# Mutating a nanobody against CutA

This site on CutA, a divalent-cation tolerance protein from Actinomycetota, mixes acidic side chains and exposed loop backbone with histidines and other aromatic rings. A binder must cover the rings while replacing the hydrogen bonds that the polar groups would otherwise make with water.

Target sequence: MQVSTATPSKEQAVQLAQSVVKERLAAGAQIIGPVTSVFWHLGEFGTGEEWQLLLKTRAERYPDLEAHLIKHHPWDNPEIAAVPIIAGAEACLRWVSENTQPEA

Starting nanobody: QVQLQESGGGLVQPGGSLRLSCAASGFTINSYSISWVRQAPGEGREWVSSITRNTGTTYYADSVKGRFTIARDNVKNTLYLLMDSLKSDDTAVYYCARAYSRGGYSSWGQGTQVTVSS

Modelled complex:
Amino acid sequence: MQVSTATPSKEQAVQLAQSVVKERLAAGAQIIGPVTSVFWHLGEFGTGEEWQLLLKTRAERYPDLEAHLIKHHPWDNPEIAAVPIIAGAEACLRWVSENTQPEA
Amino acid sequence: QVQLQESGGGLVQPGGSLRLSCAASGFTINSYSISWVRQAPGEGREWVSSITRNTGTTYYADSVKGRFTIARDNVKNTLYLLMDSLKSDDTAVYYCARAYSRGGYSSWGQGTQVTVSS
Repeated sequence: MQVSTATPSKEQAVQLAQSVVKERLAAGAQIIGPVTSVFWHLGEFGTGEEWQLLLKTRAERYPDLEAHLIKHHPWDNPEIAAVPIIAGAEACLRWVSENTQPEA
Repeated sequence: QVQLQESGGGLVQPGGSLRLSCAASGFTINSYSISWVRQAPGEGREWVSSITRNTGTTYYADSVKGRFTIARDNVKNTLYLLMDSLKSDDTAVYYCARAYSRGGYSSWGQGTQVTVSS
């Protein structure tokens, strides 16, 4: 799975990304930003600046990853969405699997 | 009625310290993620620090890391920003606000002025 979320600052994105990789909830994280976001929020149209996190993980780890993101995210209602990885290089997919094993 | 009220700003010399307060009413401060945001004259708003609901995970902008400390007192229902080693670049109006989702901050207070000058 590739899982995406966003934070309103680069520093928040970096700290959150480090936490999920250190916990082996994701094998790796990429941070893209600044990006312009366009949205409706509570009936108000808006434009903002944010940093996107792209995370790679196994489907089996996603529930724990989601819980960690909700628990530590700087927003109370963060955007967290996942898409399946339908294909990939064998070594890349193995790297994701090996680096998302729970400690024990 | 949900309200945040900032206080504790003032005039301070470079290298000085201040403690800002953000008193919450109409909600429990521990149940929401809250941020300090500042705005200097002629500038846009700049995020300074955040604390997450319940867990109390803290975040700091690189420009203030190691100098500022965000803290929460659940008994007094108040958020603090402890500012040490103040610089002229820290001069701004400081706001606290709830950070609900993409869309920015809500429940802004009136702000408190911090001026760092010799």

Numbering is sequential along each chain and follows no antibody scheme. All structures and outcomes were computed, and none was confirmed by experiment. Each round mutated the template, meaning the best nanobody up to that point.

Round 1. Arg102Trp, in CDR3, sharply decreased predicted affinity. The arginine had lain against the target's Phe39 and Trp75 while forming salt bridges with Glu50 and Glu79. Tryptophan cannot pair with those acids, a likely cause, although the model gave no reliable complex to inspect.

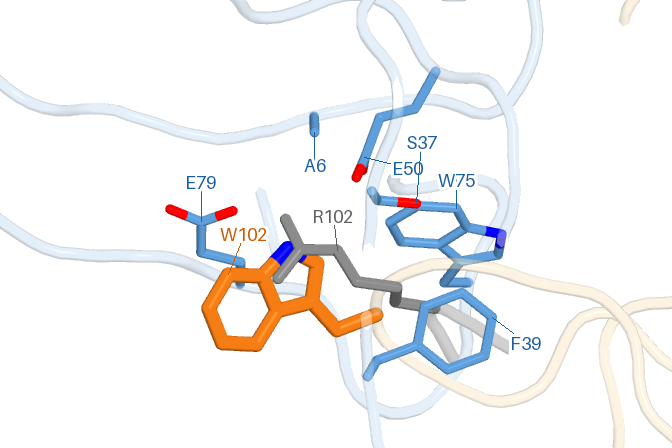
Arg102Trp near target Phe39, Glu50, Trp75 and Glu79, with the old side chain gray, the new one orange and target residues blue. Dashes in these pictures mark polar contacts in a single prediction; a bond that most other predictions lack is treated as absent in the text.

Round 2. Ser33Phe, Arg53Phe and Gly103Leu, one in each CDR, made the nanobody far less likely to bind, by the model, which could not place it with confidence. Ser33 and Arg53 had both hydrogen-bonded to target Asp76, the arginine adding a salt bridge. Phenyl rings would presumably leave that carboxylate unsatisfied, but the three effects were not separated.

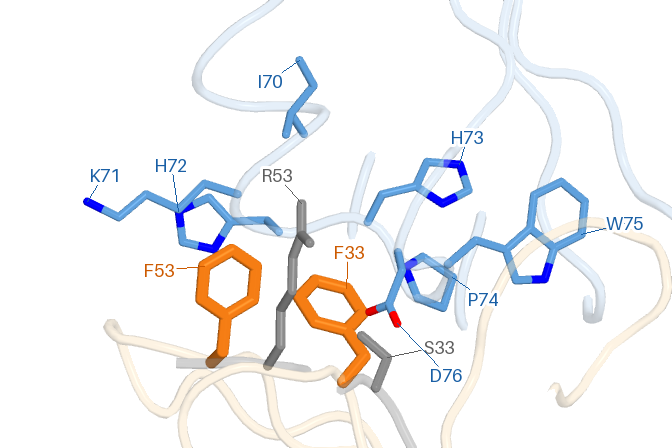
Ser33Phe and Arg53Phe beside the target stretch from Ile70 to Asp76.

Round 3. With Thr55Tyr in CDR2 and Tyr100Asn in CDR3, predicted affinity decreased. Tyr55 rested on target Lys71 and His72 but lacked the threonine's hydrogen bond to the Lys71 backbone. Asn100 touched target His41, and the backbone pairing of binder residues 99 and 100 with target Asp76 and Asn77 came apart. Either loss could have mattered.

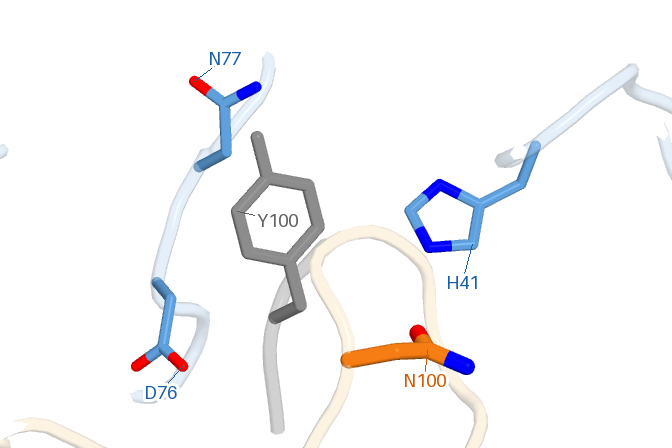
Tyr100Asn with target His41, Asp76 and Asn77.

Round 4. Arg53Asn alone, in CDR2, lowered predicted affinity. Arginine had engaged both the charge and the backbone of target Asp76, whereas the shorter, neutral asparagine hardly reached it. Length and positive charge both seemed useful here.

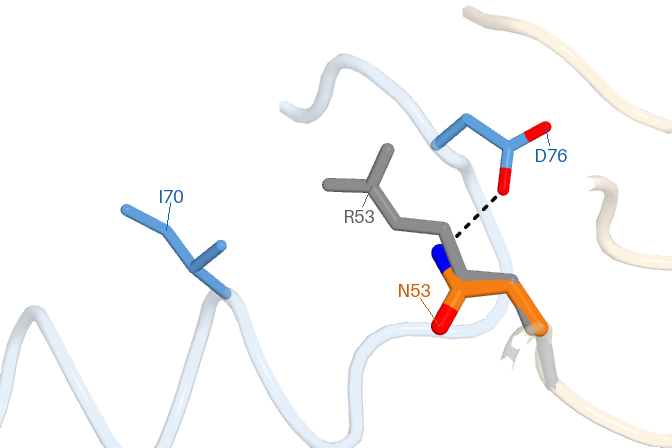
Arg53Asn with target Ile70 and Asp76.

Round 5. Thr55Trp in CDR2, with Ser101Phe and Tyr105Ile in CDR3, brought a large decrease in predicted affinity. Thr55 had hydrogen-bonded to the target's Lys71 backbone and Ser101 to its His41, while Tyr105 only grazed its Pro8. Replacing two small hydroxyl-bearing residues with rings may have crowded the interface, but no trustworthy structure emerged to check this.

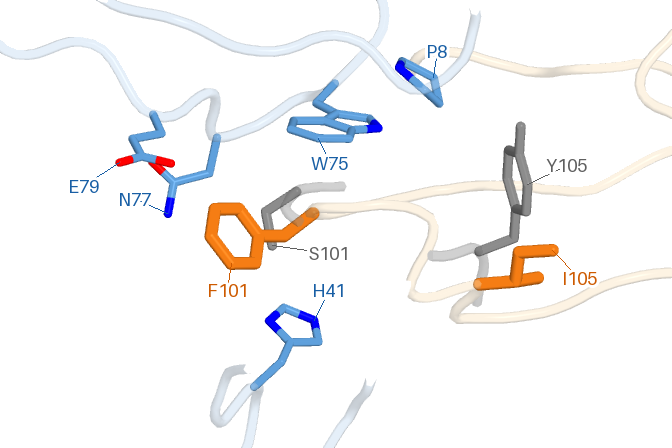
Ser101Phe and Tyr105Ile with target Pro8, His41, Trp75 and Asn77.

Round 6. The model judged Ser50Asp in CDR2 plus Gly103Lys in CDR3 less likely to bind. Asp50 kept the hydrogen bond to target Gln12, and Lys103 gained a salt bridge with target Glu44. However, binder Ala99 lost its backbone bond to target Asp76, and Ser101 its packing on target Asn77, suggesting that the new ion pair did not compensate for a disturbed CDR3.

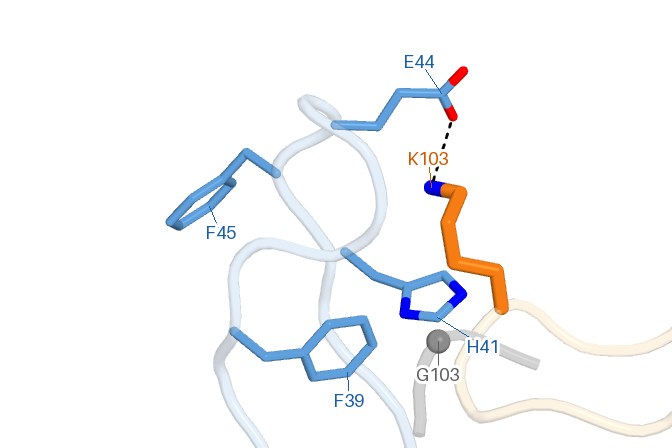
Gly103Lys with target Phe39, His41 and Glu44.

Round 7. Combining Tyr59Arg in CDR2 with Arg102Phe in CDR3 greatly decreased predicted affinity and left the binding mode uncertain. Tyr59 had packed against target Gln12, Gln15 and Pro74, and phenylalanine at 102 could not replace the salt bridges to the target glutamates. Both mutations plausibly contributed.

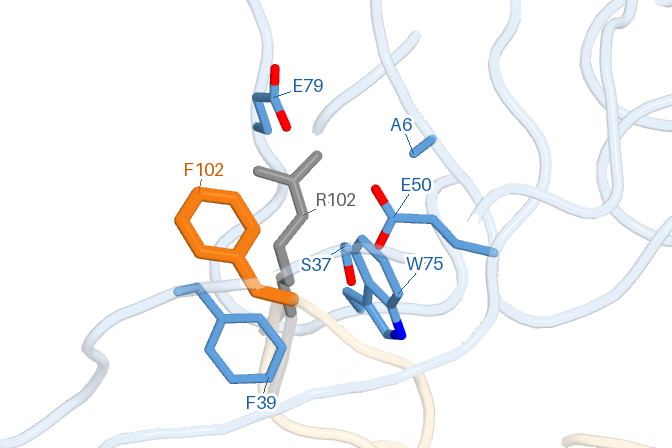
Arg102Phe among target Phe39, Glu50, Trp75 and Glu79.

Round 8. Tyr32Leu, in CDR1, increased predicted affinity and became the template. Neither side chain did more than brush target Asp76. The differences lay elsewhere: binder Arg98 gained a salt bridge with Asp76, while Arg102 stopped packing on target Glu50. The smaller residue may have given Arg98 room to approach.

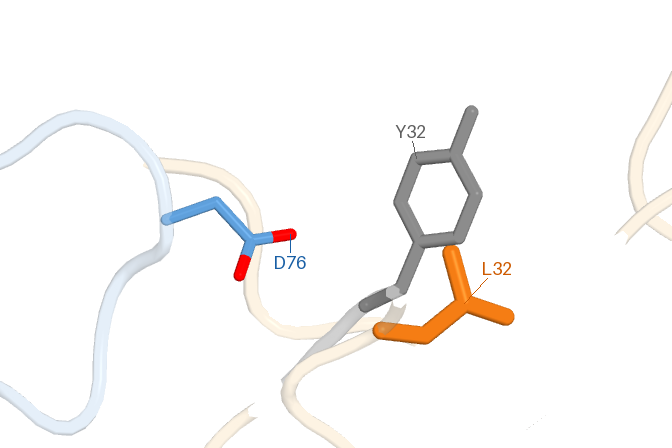
Tyr32Leu beside target Asp76.

Round 9. Ser31Pro and Ser33Ala in CDR1, with Thr52Ala in CDR2, made binding less likely, by the model. Ala33 packed on target Trp75 and kept its backbone bond to Asp76, but had no hydroxyl for the side-chain bond. That loss was the most visible suspect, since contacts at binder positions 31 and 52 changed little.

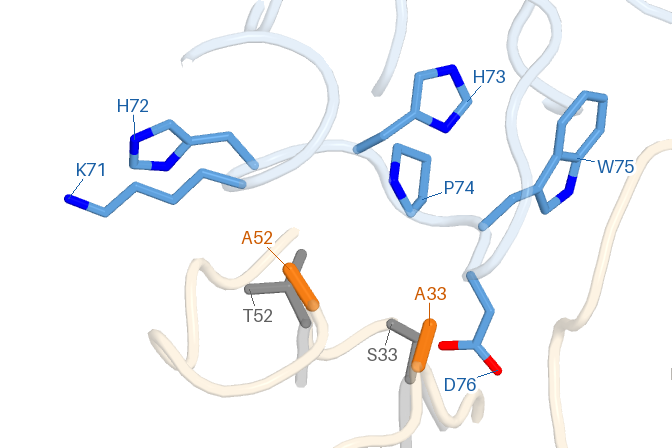
Ser33Ala and Thr52Ala with target His72, Trp75 and Asp76.

Round 10. Leu32Ile, Thr52Val and Ser101Gly, spread over the three CDRs, raised predicted affinity, and all were carried forward. Valine, shaped like threonine but nonpolar, extended its packing from target His72 to His73. Ile32 stayed peripheral, and Gly101 gave up the hydrogen bond to target His41. The added packing might explain the gain, though no variant isolated it.

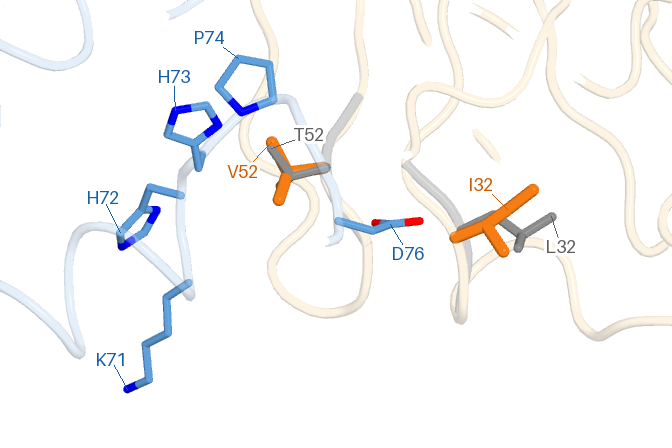
Thr52Val and Leu32Ile with target His72, His73 and Asp76.

Round 11. After the single CDR2 mutation Tyr59Val, predicted affinity fell steeply, and no convincing complex was modelled. Tyrosine had spanned the target's helical Gln12 and Gln15 and its loop residue Pro74, while hydrogen-bonding to the His72 backbone. Valine, short and without a hydroxyl, probably could do neither job.

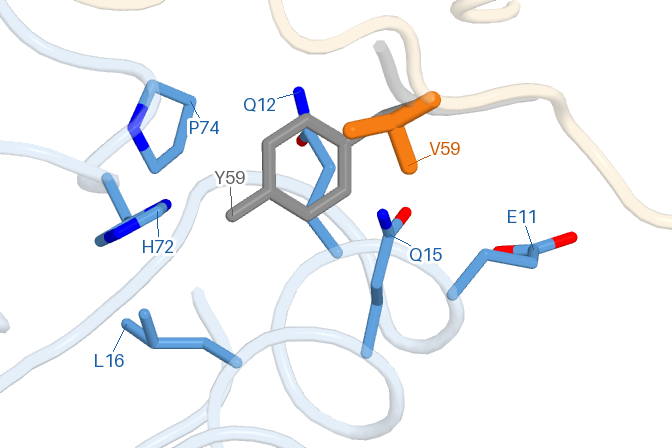
Tyr59Val with target Gln12, Gln15, His72 and Pro74.

Round 12. A variant carrying Ser50Asn and Arg53Leu in CDR2 and Gly101Ala in CDR3 was much less likely to bind, by the model. Asn50 traded the hydrogen bond to target Gln12 for packing on Pro74. Leu53 still touched target Asp76 but offered it no polar partner, and Ala101 made only marginal contact. The polar losses apparently outweighed the contacts that binder Arg102 regained with target His41 and Glu50.

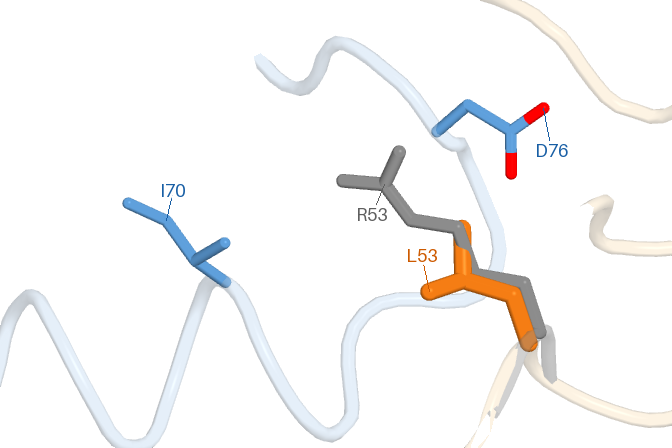
Arg53Leu with target Ile70 and Asp76.

Round 13. Tyr100Met and Arg102Tyr, both in CDR3, caused a large drop in predicted affinity. Met100 kept the backbone bond to target Asn77 but lost the one to Asp76. Tyr102 packed against target Phe39, His41 and Glu79 without either salt bridge, consistent with the other aromatics tried there being poor substitutes for a charge.

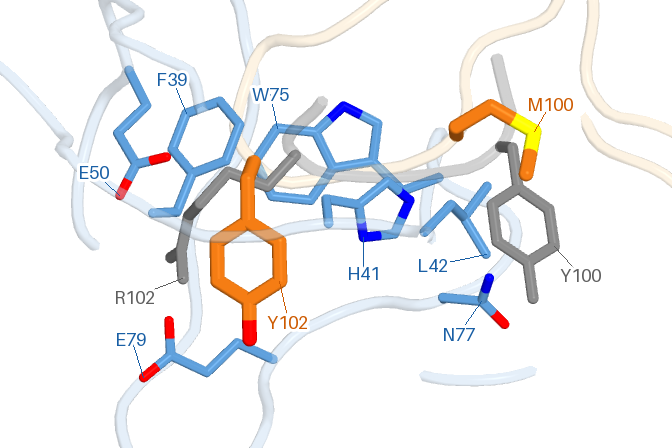
Arg102Tyr and Tyr100Met with target Phe39, His41, Glu50, Asn77 and Glu79.

Round 14. Gly101Ser and Gly103Ala, in CDR3, made the nanobody more likely to bind, by the model, and gave a new template. The restored serine hydrogen-bonded to target His41 and packed against it, while its backbone bonded to target Trp75. Ala103 also rested on His41, which glycine had scarcely touched. Together they appeared to enclose the histidine better with little added bulk.

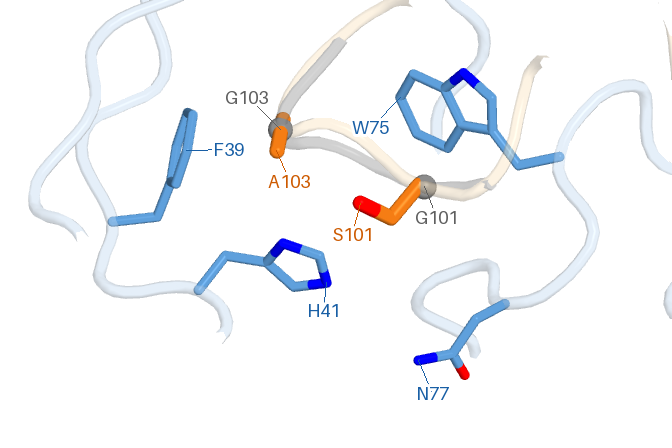
Gly101Ser and Gly103Ala with target Phe39, His41, Trp75 and Asn77.

Round 15. Tyr100Phe, in CDR3, left predicted affinity essentially unchanged, and the template kept tyrosine. Phenylalanine preserved the packing on target His41, Asp76 and Asn77 and the backbone pairing with the latter two, so the hydroxyl seemed dispensable.

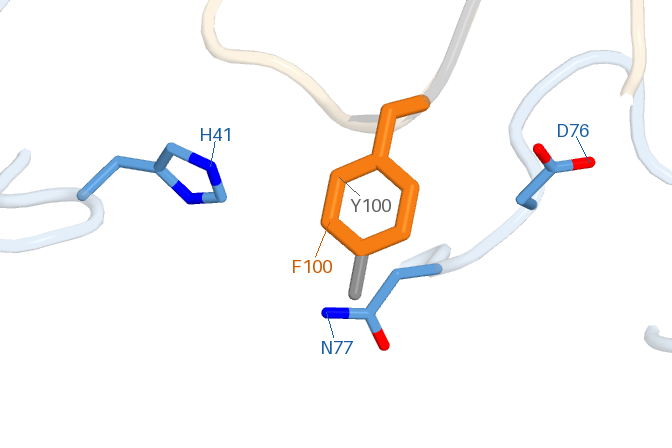
Tyr100Phe with target His41, Asp76 and Asn77.

Round 16. Thr55Gln and Tyr59His in CDR2, together with Tyr100Asn in CDR3, decreased predicted affinity severely. All three positions lost their hydrogen bonds to the target backbone: Gln55 at Lys71, His59 at His72, and Asn100 at Asp76 and Asn77. Binder Arg53 also lost its salt bridge. New contacts with target Gln15 and Ser37 evidently did not make up the difference.

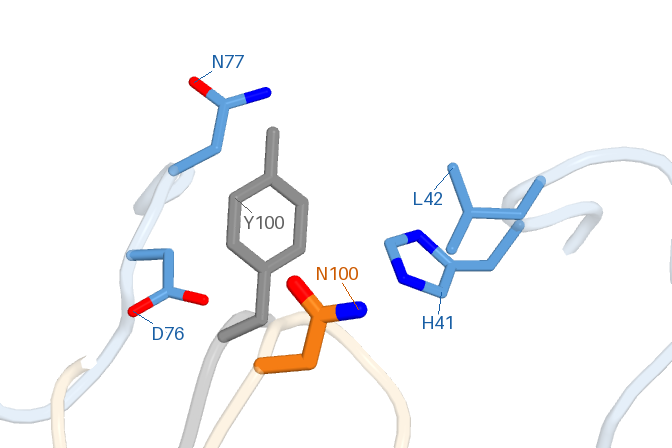
Tyr100Asn with target His41, Leu42, Asp76 and Asn77.

The best design was the template from round 14. It differed from the start by Tyr32Ile, Thr52Val and Gly103Ala, had a confidently modelled interface, and was far more likely to bind, by the model.

Final nanobody: QVQLQESGGGLVQPGGSLRLSCAASGFTINSISISWVRQAPGEGREWVSSIVRNTGTTYYADSVKGRFTIARDNVKNTLYLLMDSLKSDDTAVYYCARAYSRAGYSSWGQGTQVTVSS

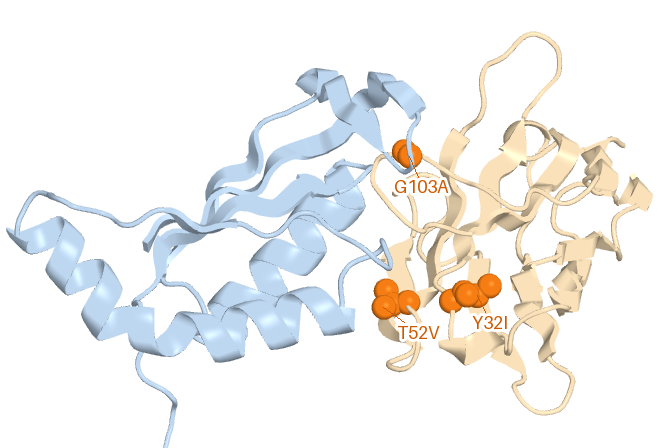
The final complex, with CutA pale blue, the nanobody pale orange and the side chains that differ from the start as orange spheres.

The predictions favored a binder that met CutA's acids with charge and hydrogen bonds: Arg102 against target Glu50 and Glu79, and Ser33, Arg53 and Arg98 around target Asp76. They favored tyrosine at binder position 59, spanning helix and loop, and either tyrosine or phenylalanine at 100, where the backbone paired with the target loop. An aliphatic residue was preferred to tyrosine at 32. On evidence from combined mutations only, compact side chains suited the target histidines: Val52 and Thr55 near His72, and Ser101 and Ala103 near His41. The predictions argued against aromatics at 102, neutral replacements at 53, a short side chain at 59, and combinations that put bulky groups in place of small interface residues or undid the backbone pairing of CDR3.